Q: The target is a cytochrome c domain-containing protein: MKSTLAILAMAISVPSMAIAQTPPPYQPGMGDLMVTIVQPRHLKLGLAGQARNWDYADYAQHELEESLEAVEKHIPKWRNLDIAALMAATVKQPLEAIEKAVKAKNAAAFDASFKQLTDACNACHQSSNLPAIVIKVPDASAFPNQEFRVTRP

The starting minibinder is: GKPVAAALVTILKLLKKVLPEEDFKEAREKLFEVGEKADDDDDEAVEEAIKIAQDALRRYRERQQ

Modelled complex:
């Protein structure tokens, strides 16, 4: 008789753990994504290109492209703007040009296409009524713990 | 429907903020024609609208270089 009551008490405790499994998913705002996953990668790609480090520039270009795709996925509509249409109209062509310049190791094409990408960032900000957010071609590193110059053994 | 109209409005807002008036008016006429012919869920109309915007922005950027 006493053993049967102990089994019931253990069975009751199990359902409570299933209810407390997961917090709500983090839902980033547009500003959070821009500052955390987009802006650092724009900066790193610019620094890689300035250093003519084509191996890292290739990596950084794909990382930036993935970050912009994540913005589209997480925030497909923002302040009644179609983010996929906006991205396609502004950043996709410069990103393709950057990829081609990196593959060709073409410094002049990289510099021109990276400026076009930077202008596209600002075009989106202007069209979104955020003209105070001005992105520029990098003139300094925010990554003192990363080497952007080409290194060889 | 909503996807086409939302895309066109978004693209028009972009171009109005960025392009000189004469370039904007030219692109707006082309985008208006796309919108008149499009059905609500016309992905090809959205693609055409994007190409119109890309061409207008590219020509403007080339003049700035």
């Amino acid at each position: 008789m006493k053993s049967t009551l102990a089994i019931l008490a253990m069975a009751i405790s199990v359902p409570s753990m299933a209810i407390a499994q997961t917090p709500p998913p983090y839902q980033p705002g547009m500003g959070d994504l821009m500052v955390t996953i987009v802006q650092p990668r724009h900066l790193k790609l610019g620094l890689a290109g300035q250093a003519r480090n084509w191996d890292y520039a290739d990596y950084a270009q794909h990382e930036l492209e993935e970050s912009l795709e994540a913005v589209e996925k997480h925030i497909p509509k923002w302040r009644n703007l179609d983010i996929a249409a906006l991205m396609a109209a502004t950043v996709k062509q410069p990103l393709e040009a950057i990829e081609k310049a990196v593959k060709a190791k073409n410094a002049a094409a990289f510099d021109a296409s990276f400026k076009q990408l930077t202008d596209a960032c600002n075009a989106c900000h202007q069209s979104s009524n955020l003209p105070a957010i001005v992105i520029k071609v990098p003139d300094a590193s925010a990554f003192p713990n990363q080497e952007f110059r080409v290194t060889r053994p | 429907g909503k996807p086409v109209a939302a895309a066109l409005v978004t693209i028009l807002k972009l171009l109005k903020k960025v392009l000189p008036e004469e370039d904007f008016k030219e692109a707006r006429e082309k985008l208006f024609e796309v919108g008149e012919k499009a059905d609500d869920d016309d992905d090809e109309a959205v693609e055409e609208a994007i190409k119109i915007a890309q061409d207008a922005l590219r020509r403007y950027r080339e003049r700035q270089q």

A: Every structure and binding outcome here comes from computation rather than experiment.

Q: What comes of I to L at position 50 and L to F at position 57, in the binder's third helix? I50 rests against target A88, and L57 grazes target A89.

A: This mutant is predicted to bind far worse, with no reliable placement on the target. Both residues stay hydrophobic, so shape may matter, though neither mutation can be singled out.

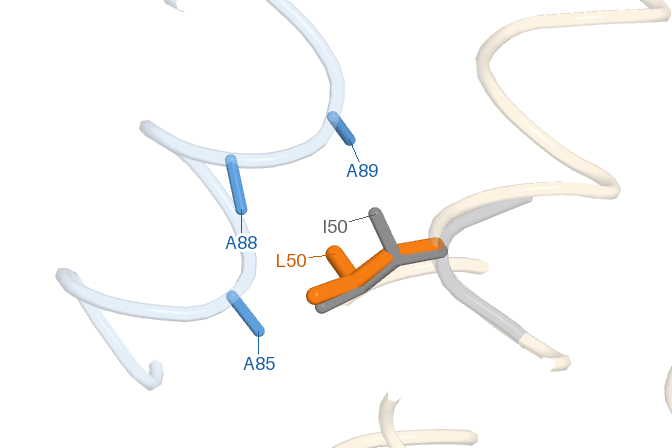
I to L at position 50, overlaid near target A85, A88 and A89, with the old side chain gray, the new orange and target residues blue. Here and below, any dashes link polar atoms that lie close in one sampled model; a bond that most other predictions lack is treated as absent in the text.

Q: What about K to W at position 13, in the first helix, with R to S at position 61? K13 brushes target L81 and S127, and R61 brushes target Q93 and Q116.

A: The pair is expected to reduce affinity sharply. No dependable pose emerges, which such light contacts hardly explain.

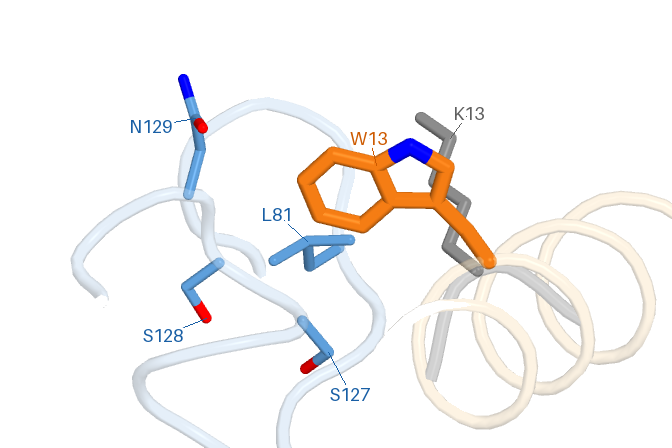
K to W at position 13, overlaid near target L81 and S127.

Q: And K to R at position 13 alone, beside the same target residues?

A: It is a far poorer predicted binder, without a settled pose. The charge is unchanged, so arginine's broader tip may fit badly.

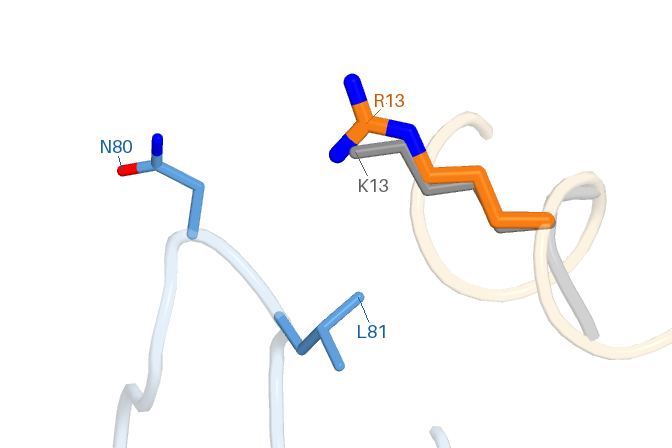
K to R at position 13, overlaid near target N80 and L81.

Q: How do T to E at position 10 and L to A at position 14 fare? T10 contacts target L81, D82 and L86 and hydrogen-bonds to D82's backbone. L14 lies against target L86, T90, A123 and S127.

A: Predicted binding is much worse, and docking is uncertain. Glutamate may repel target D82, while alanine may leave a largely nonpolar patch uncovered.

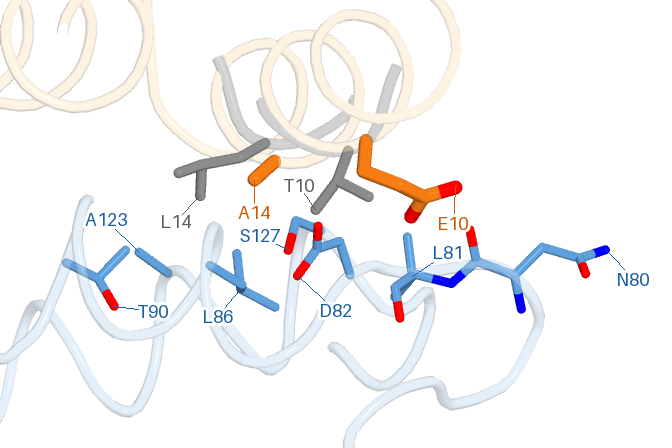
T to E at position 10 and L to A at position 14, overlaid near target D82, L86 and A123.

Q: Suppose that threonine beside target D82 changes alone, T to S at position 10?

A: This is expected to enhance affinity, and the mutant becomes the parent for further mutations. S10 keeps the backbone hydrogen bond and contacts with target D82 and L86, but loses L81. The hydroxyl seems useful, and threonine's methyl dispensable.

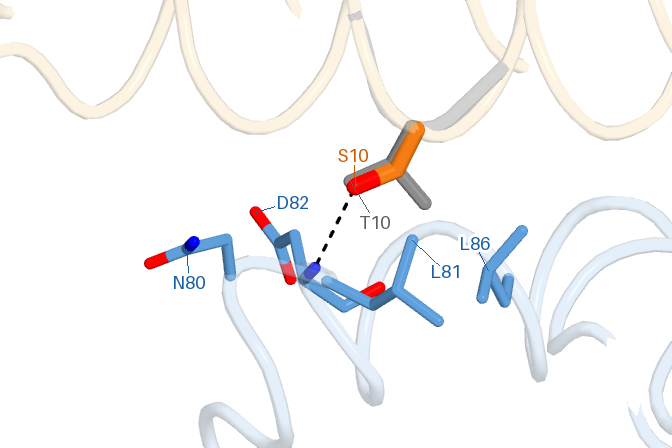
T to S at position 10, with target L81, D82 and L86.

Q: What follows from A to E at position 6 with K to Q at position 17? A6 skims target K77 and D82, and K17 leans on target S127.

A: The mutant is predicted to bind far worse than the S10 parent and lacks a credible pose. A carboxylate near target D82 is one possible cause.

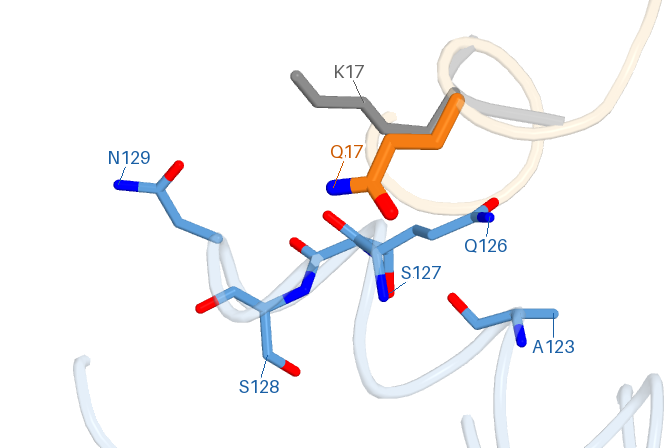
K to Q at position 17, overlaid near target Q126 and S127.

Q: Take I to L at position 50 with L to Y at position 57. In this parent, I50 meets target A85 and A88, and L57 just reaches A89.

A: Expected affinity drops steeply, with no clear placement. Both mutants containing L50 fare badly, but both also carry a possibly oversized ring at 57.

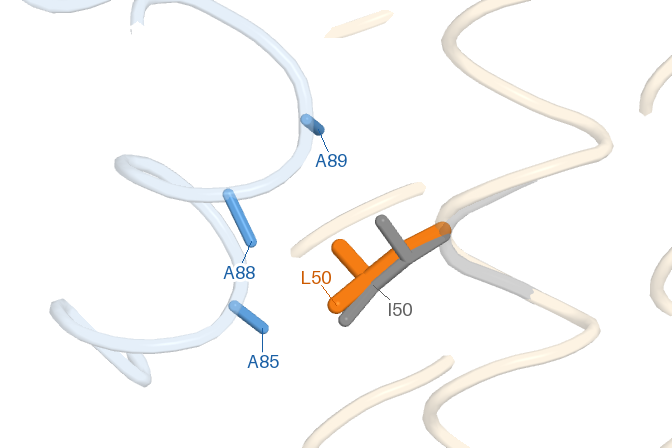
I to L at position 50, overlaid near target A85, A88 and A89.

Q: What if L to Y at position 57 accompanies K to H at position 17, changing the residues beside target A89 and S127, respectively?

A: That makes a much poorer predicted binder, its pose unresolved. Crowding at 57 remains plausible, but histidine could contribute.

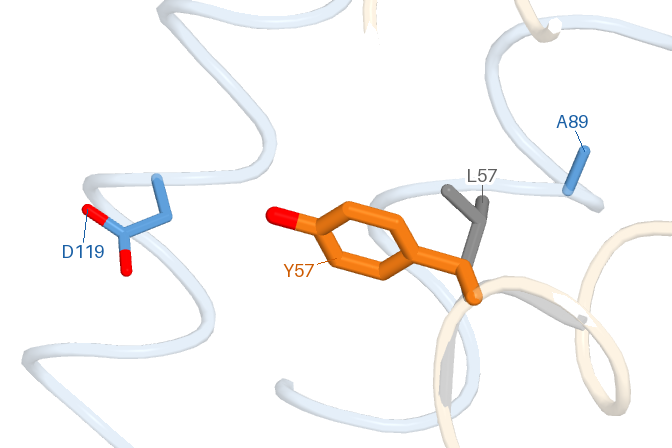
L to Y at position 57, overlaid near target A89 and D119.

Q: And Q to S at position 54 with L to K at position 57? Q54 hydrogen-bonds to target A88's backbone and touches A89 and Q93, while L57 grazes A89.

A: They are expected to reduce affinity greatly, leaving no trustworthy complex. Serine is probably too short for that bond, and lysine puts charge beside a nonpolar residue.

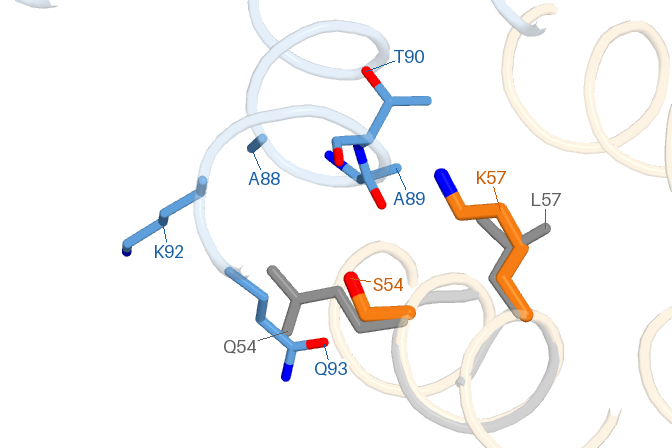
Q to S at position 54 and L to K at position 57, overlaid near target A88, A89 and Q93.

Q: How about K to R at position 17, against target S127, plus Q to G at position 65, where the binder's tail brushes target Q116?

A: This mutant is predicted to bind much worse. Its placement is uncertain, and the old contacts offer no clear explanation.

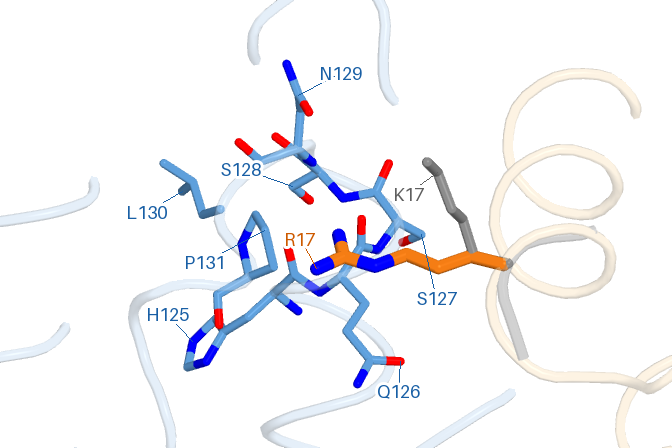
K to R at position 17, overlaid near target Q126, S127 and N129.

Q: Consider L to F at position 14 with L to I at position 57. L14 covers target L86, T90, A123 and S127, and L57 skims A89.

A: The result is a far poorer predicted binder with no convincing pose. Phenylalanine may be too large for that patch.

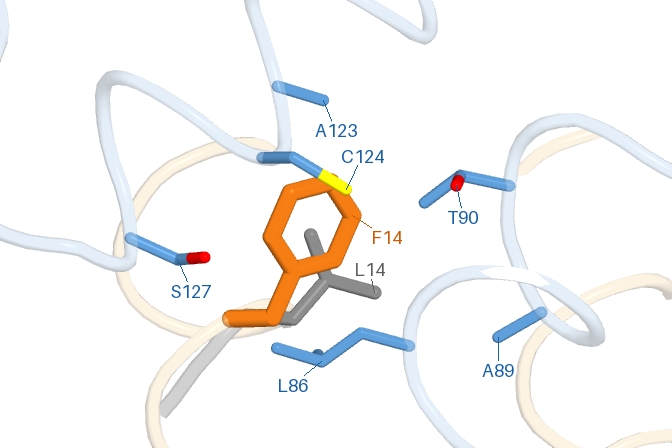
L to F at position 14, overlaid near target L86, T90 and A123.

Q: What of L to Q at position 14, on that same patch, with K to L at position 17, beside target S127?

A: A large reduction in affinity is expected, and docking is unreliable. Burying a polar amide at 14 could be costly.

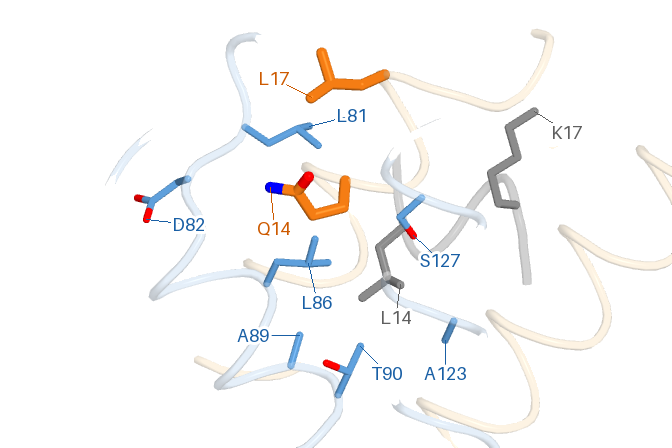
L to Q at position 14 and K to L at position 17, with target L86, T90 and S127.

Q: Does Q to K at position 54 matter alone, given glutamine's bond to target A88?

A: Yes, it is predicted to bind far worse, without a well-defined pose. Lysine presumably cannot reproduce the amide's fit against the target backbone.

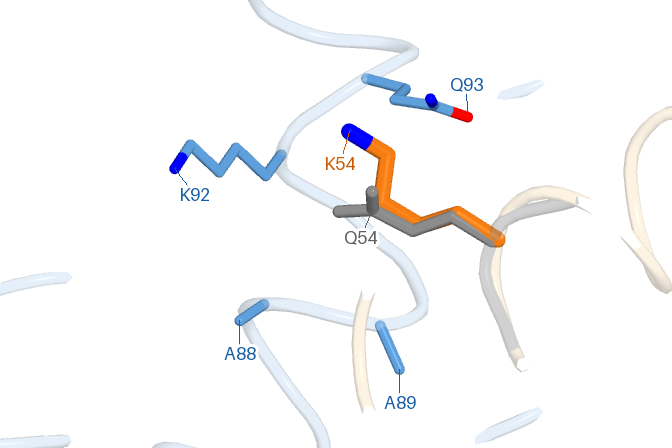
Q to K at position 54, overlaid near target A88, K92 and Q93.

Q: What happens with L to D at position 14 and V to A at position 18? Both old residues touch target A123, with L14 also covering L86, T90 and S127.

A: The mutant is a poorer predicted binder. It adopts a different pose, where neither new residue keeps steady contact with the target. The patch probably disfavors a buried charge.

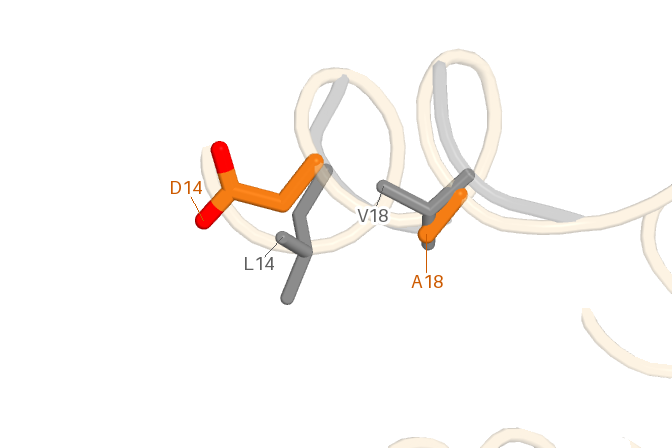
L to D at position 14 and V to A at position 18, with the parent overlaid on the mutant's pose and no target residue close enough to draw.

Q: And L to F at position 14, on that patch, with R to T at position 58, where arginine grazes target Q93?

A: These are expected to reduce affinity severely, with no secure placement. F14 now fares badly with two different partners, strengthening the suspicion of crowding.

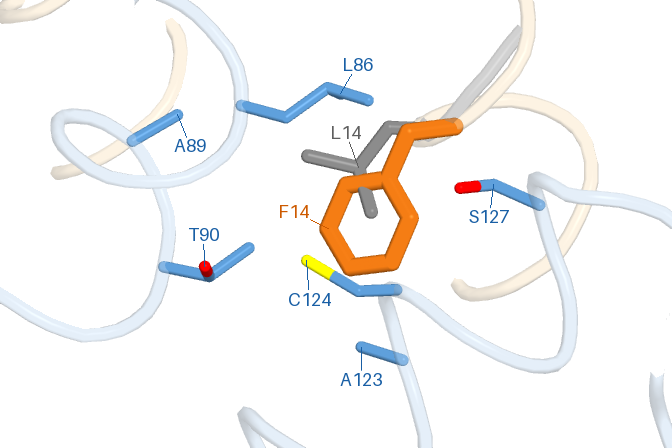
L to F at position 14, overlaid near target L86, T90 and S127.

Q: How do L to V at position 14 and K to I at position 17 fare? Leucine occupies the same patch, and lysine touches target S127.

A: This mutant is predicted to bind far better and becomes the parent. V14 retains leucine's partners, and I17 meets target Q126 and S127. Binder I11 gains contact with target A85, and binder L57 with target T90, whose backbone now hydrogen-bonds to binder R61. Binder V18 leaves target A123. A smaller hydrophobe at 14 may let both helices settle closer, though the credit belongs to the pair.

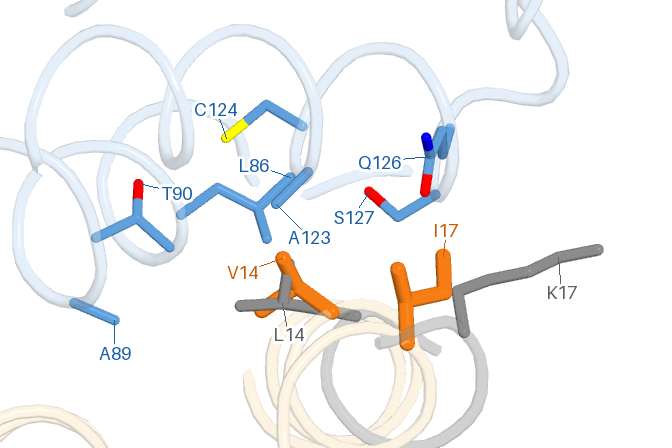
L to V at position 14 and K to I at position 17, with target L86, T90, Q126 and S127.

Q: What about P to N at position 3 and A to S at position 6? P3, in a loop, has no lasting target contact, and A6 brushes target N80 and D82.

A: They are expected to enhance affinity, and both carry forward. S6 hydrogen-bonds to target K77 and D82, which N3 only grazes. Binder A7's backbone also bonds to D82, while binder I50 loses target A85. A small hydroxyl plausibly suits this charged spot, and removing proline may help the helix start adjust.

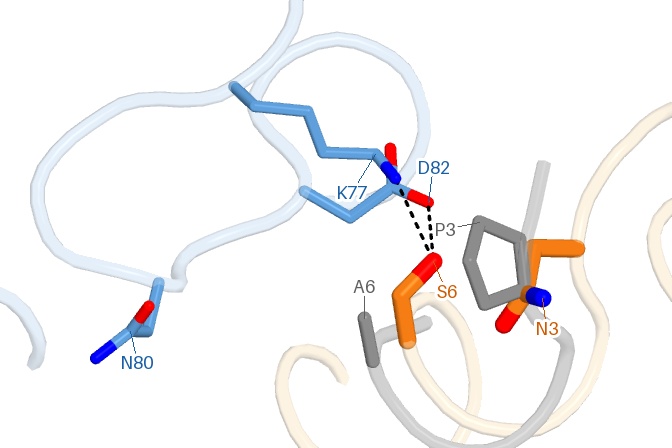
A to S at position 6 and P to N at position 3, with target K77, N80 and D82.

Q: And V to S at position 14 with L to Q at position 57? Both old residues contact target T90, and V14 also meets L86, A123 and S127.

A: That is a far poorer predicted binder, with no reliable pose, so the parent stays. Polar replacements likely weaken the hydrophobic packing.

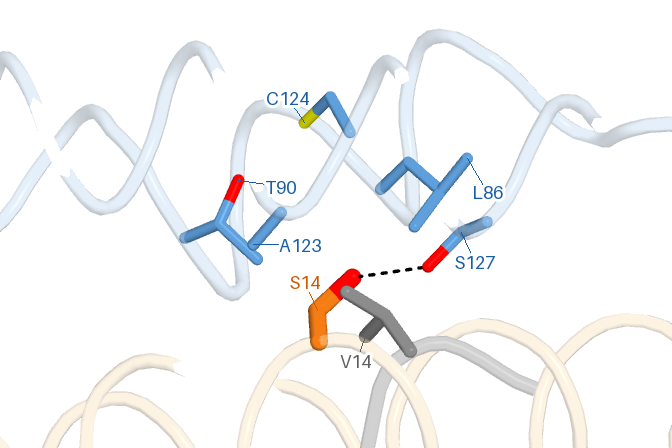
V to S at position 14, with target L86, T90, A123 and S127.

Q: Which design is best overall?

A: The one carrying N3, S6, S10, V14 and I17 has a confidently modelled interface and is predicted to bind far better than the start: GKNVASALVSILKVLKIVLPEEDFKEAREKLFEVGEKADDDDDEAVEEAIKIAQDALRRYRERQQ

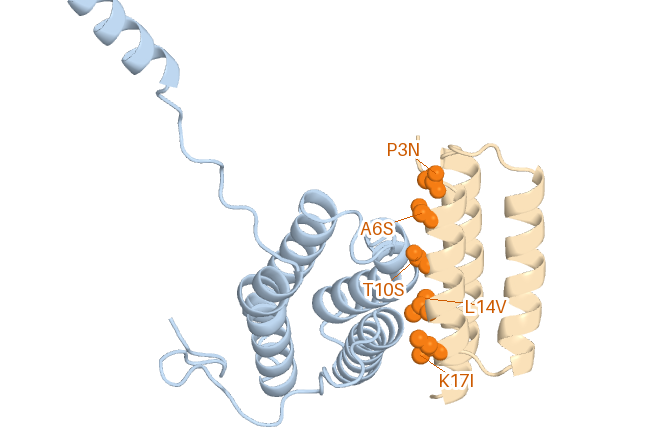
The final complex, target pale blue and binder pale orange, with side chains that differ from the start as orange spheres.

Q: What does this target want from a binder?

A: On the binder's first helix, the predictions favor small hydroxyls at 6 and 10 around target D82, a compact hydrophobe at 14 against target L86, T90 and A123, and, paired with it, isoleucine at 17 beside target Q126 and S127. On the third helix, they favor keeping I50 and L57 for packing, and Q54 and R61 for hydrogen bonds to the target backbone at A88 and T90.

They disfavor arginine at 13 and lysine at 54. Judging only from paired mutations, they also disfavor acids near target D82, aromatic, polar or very small residues at 14, and replacing L57.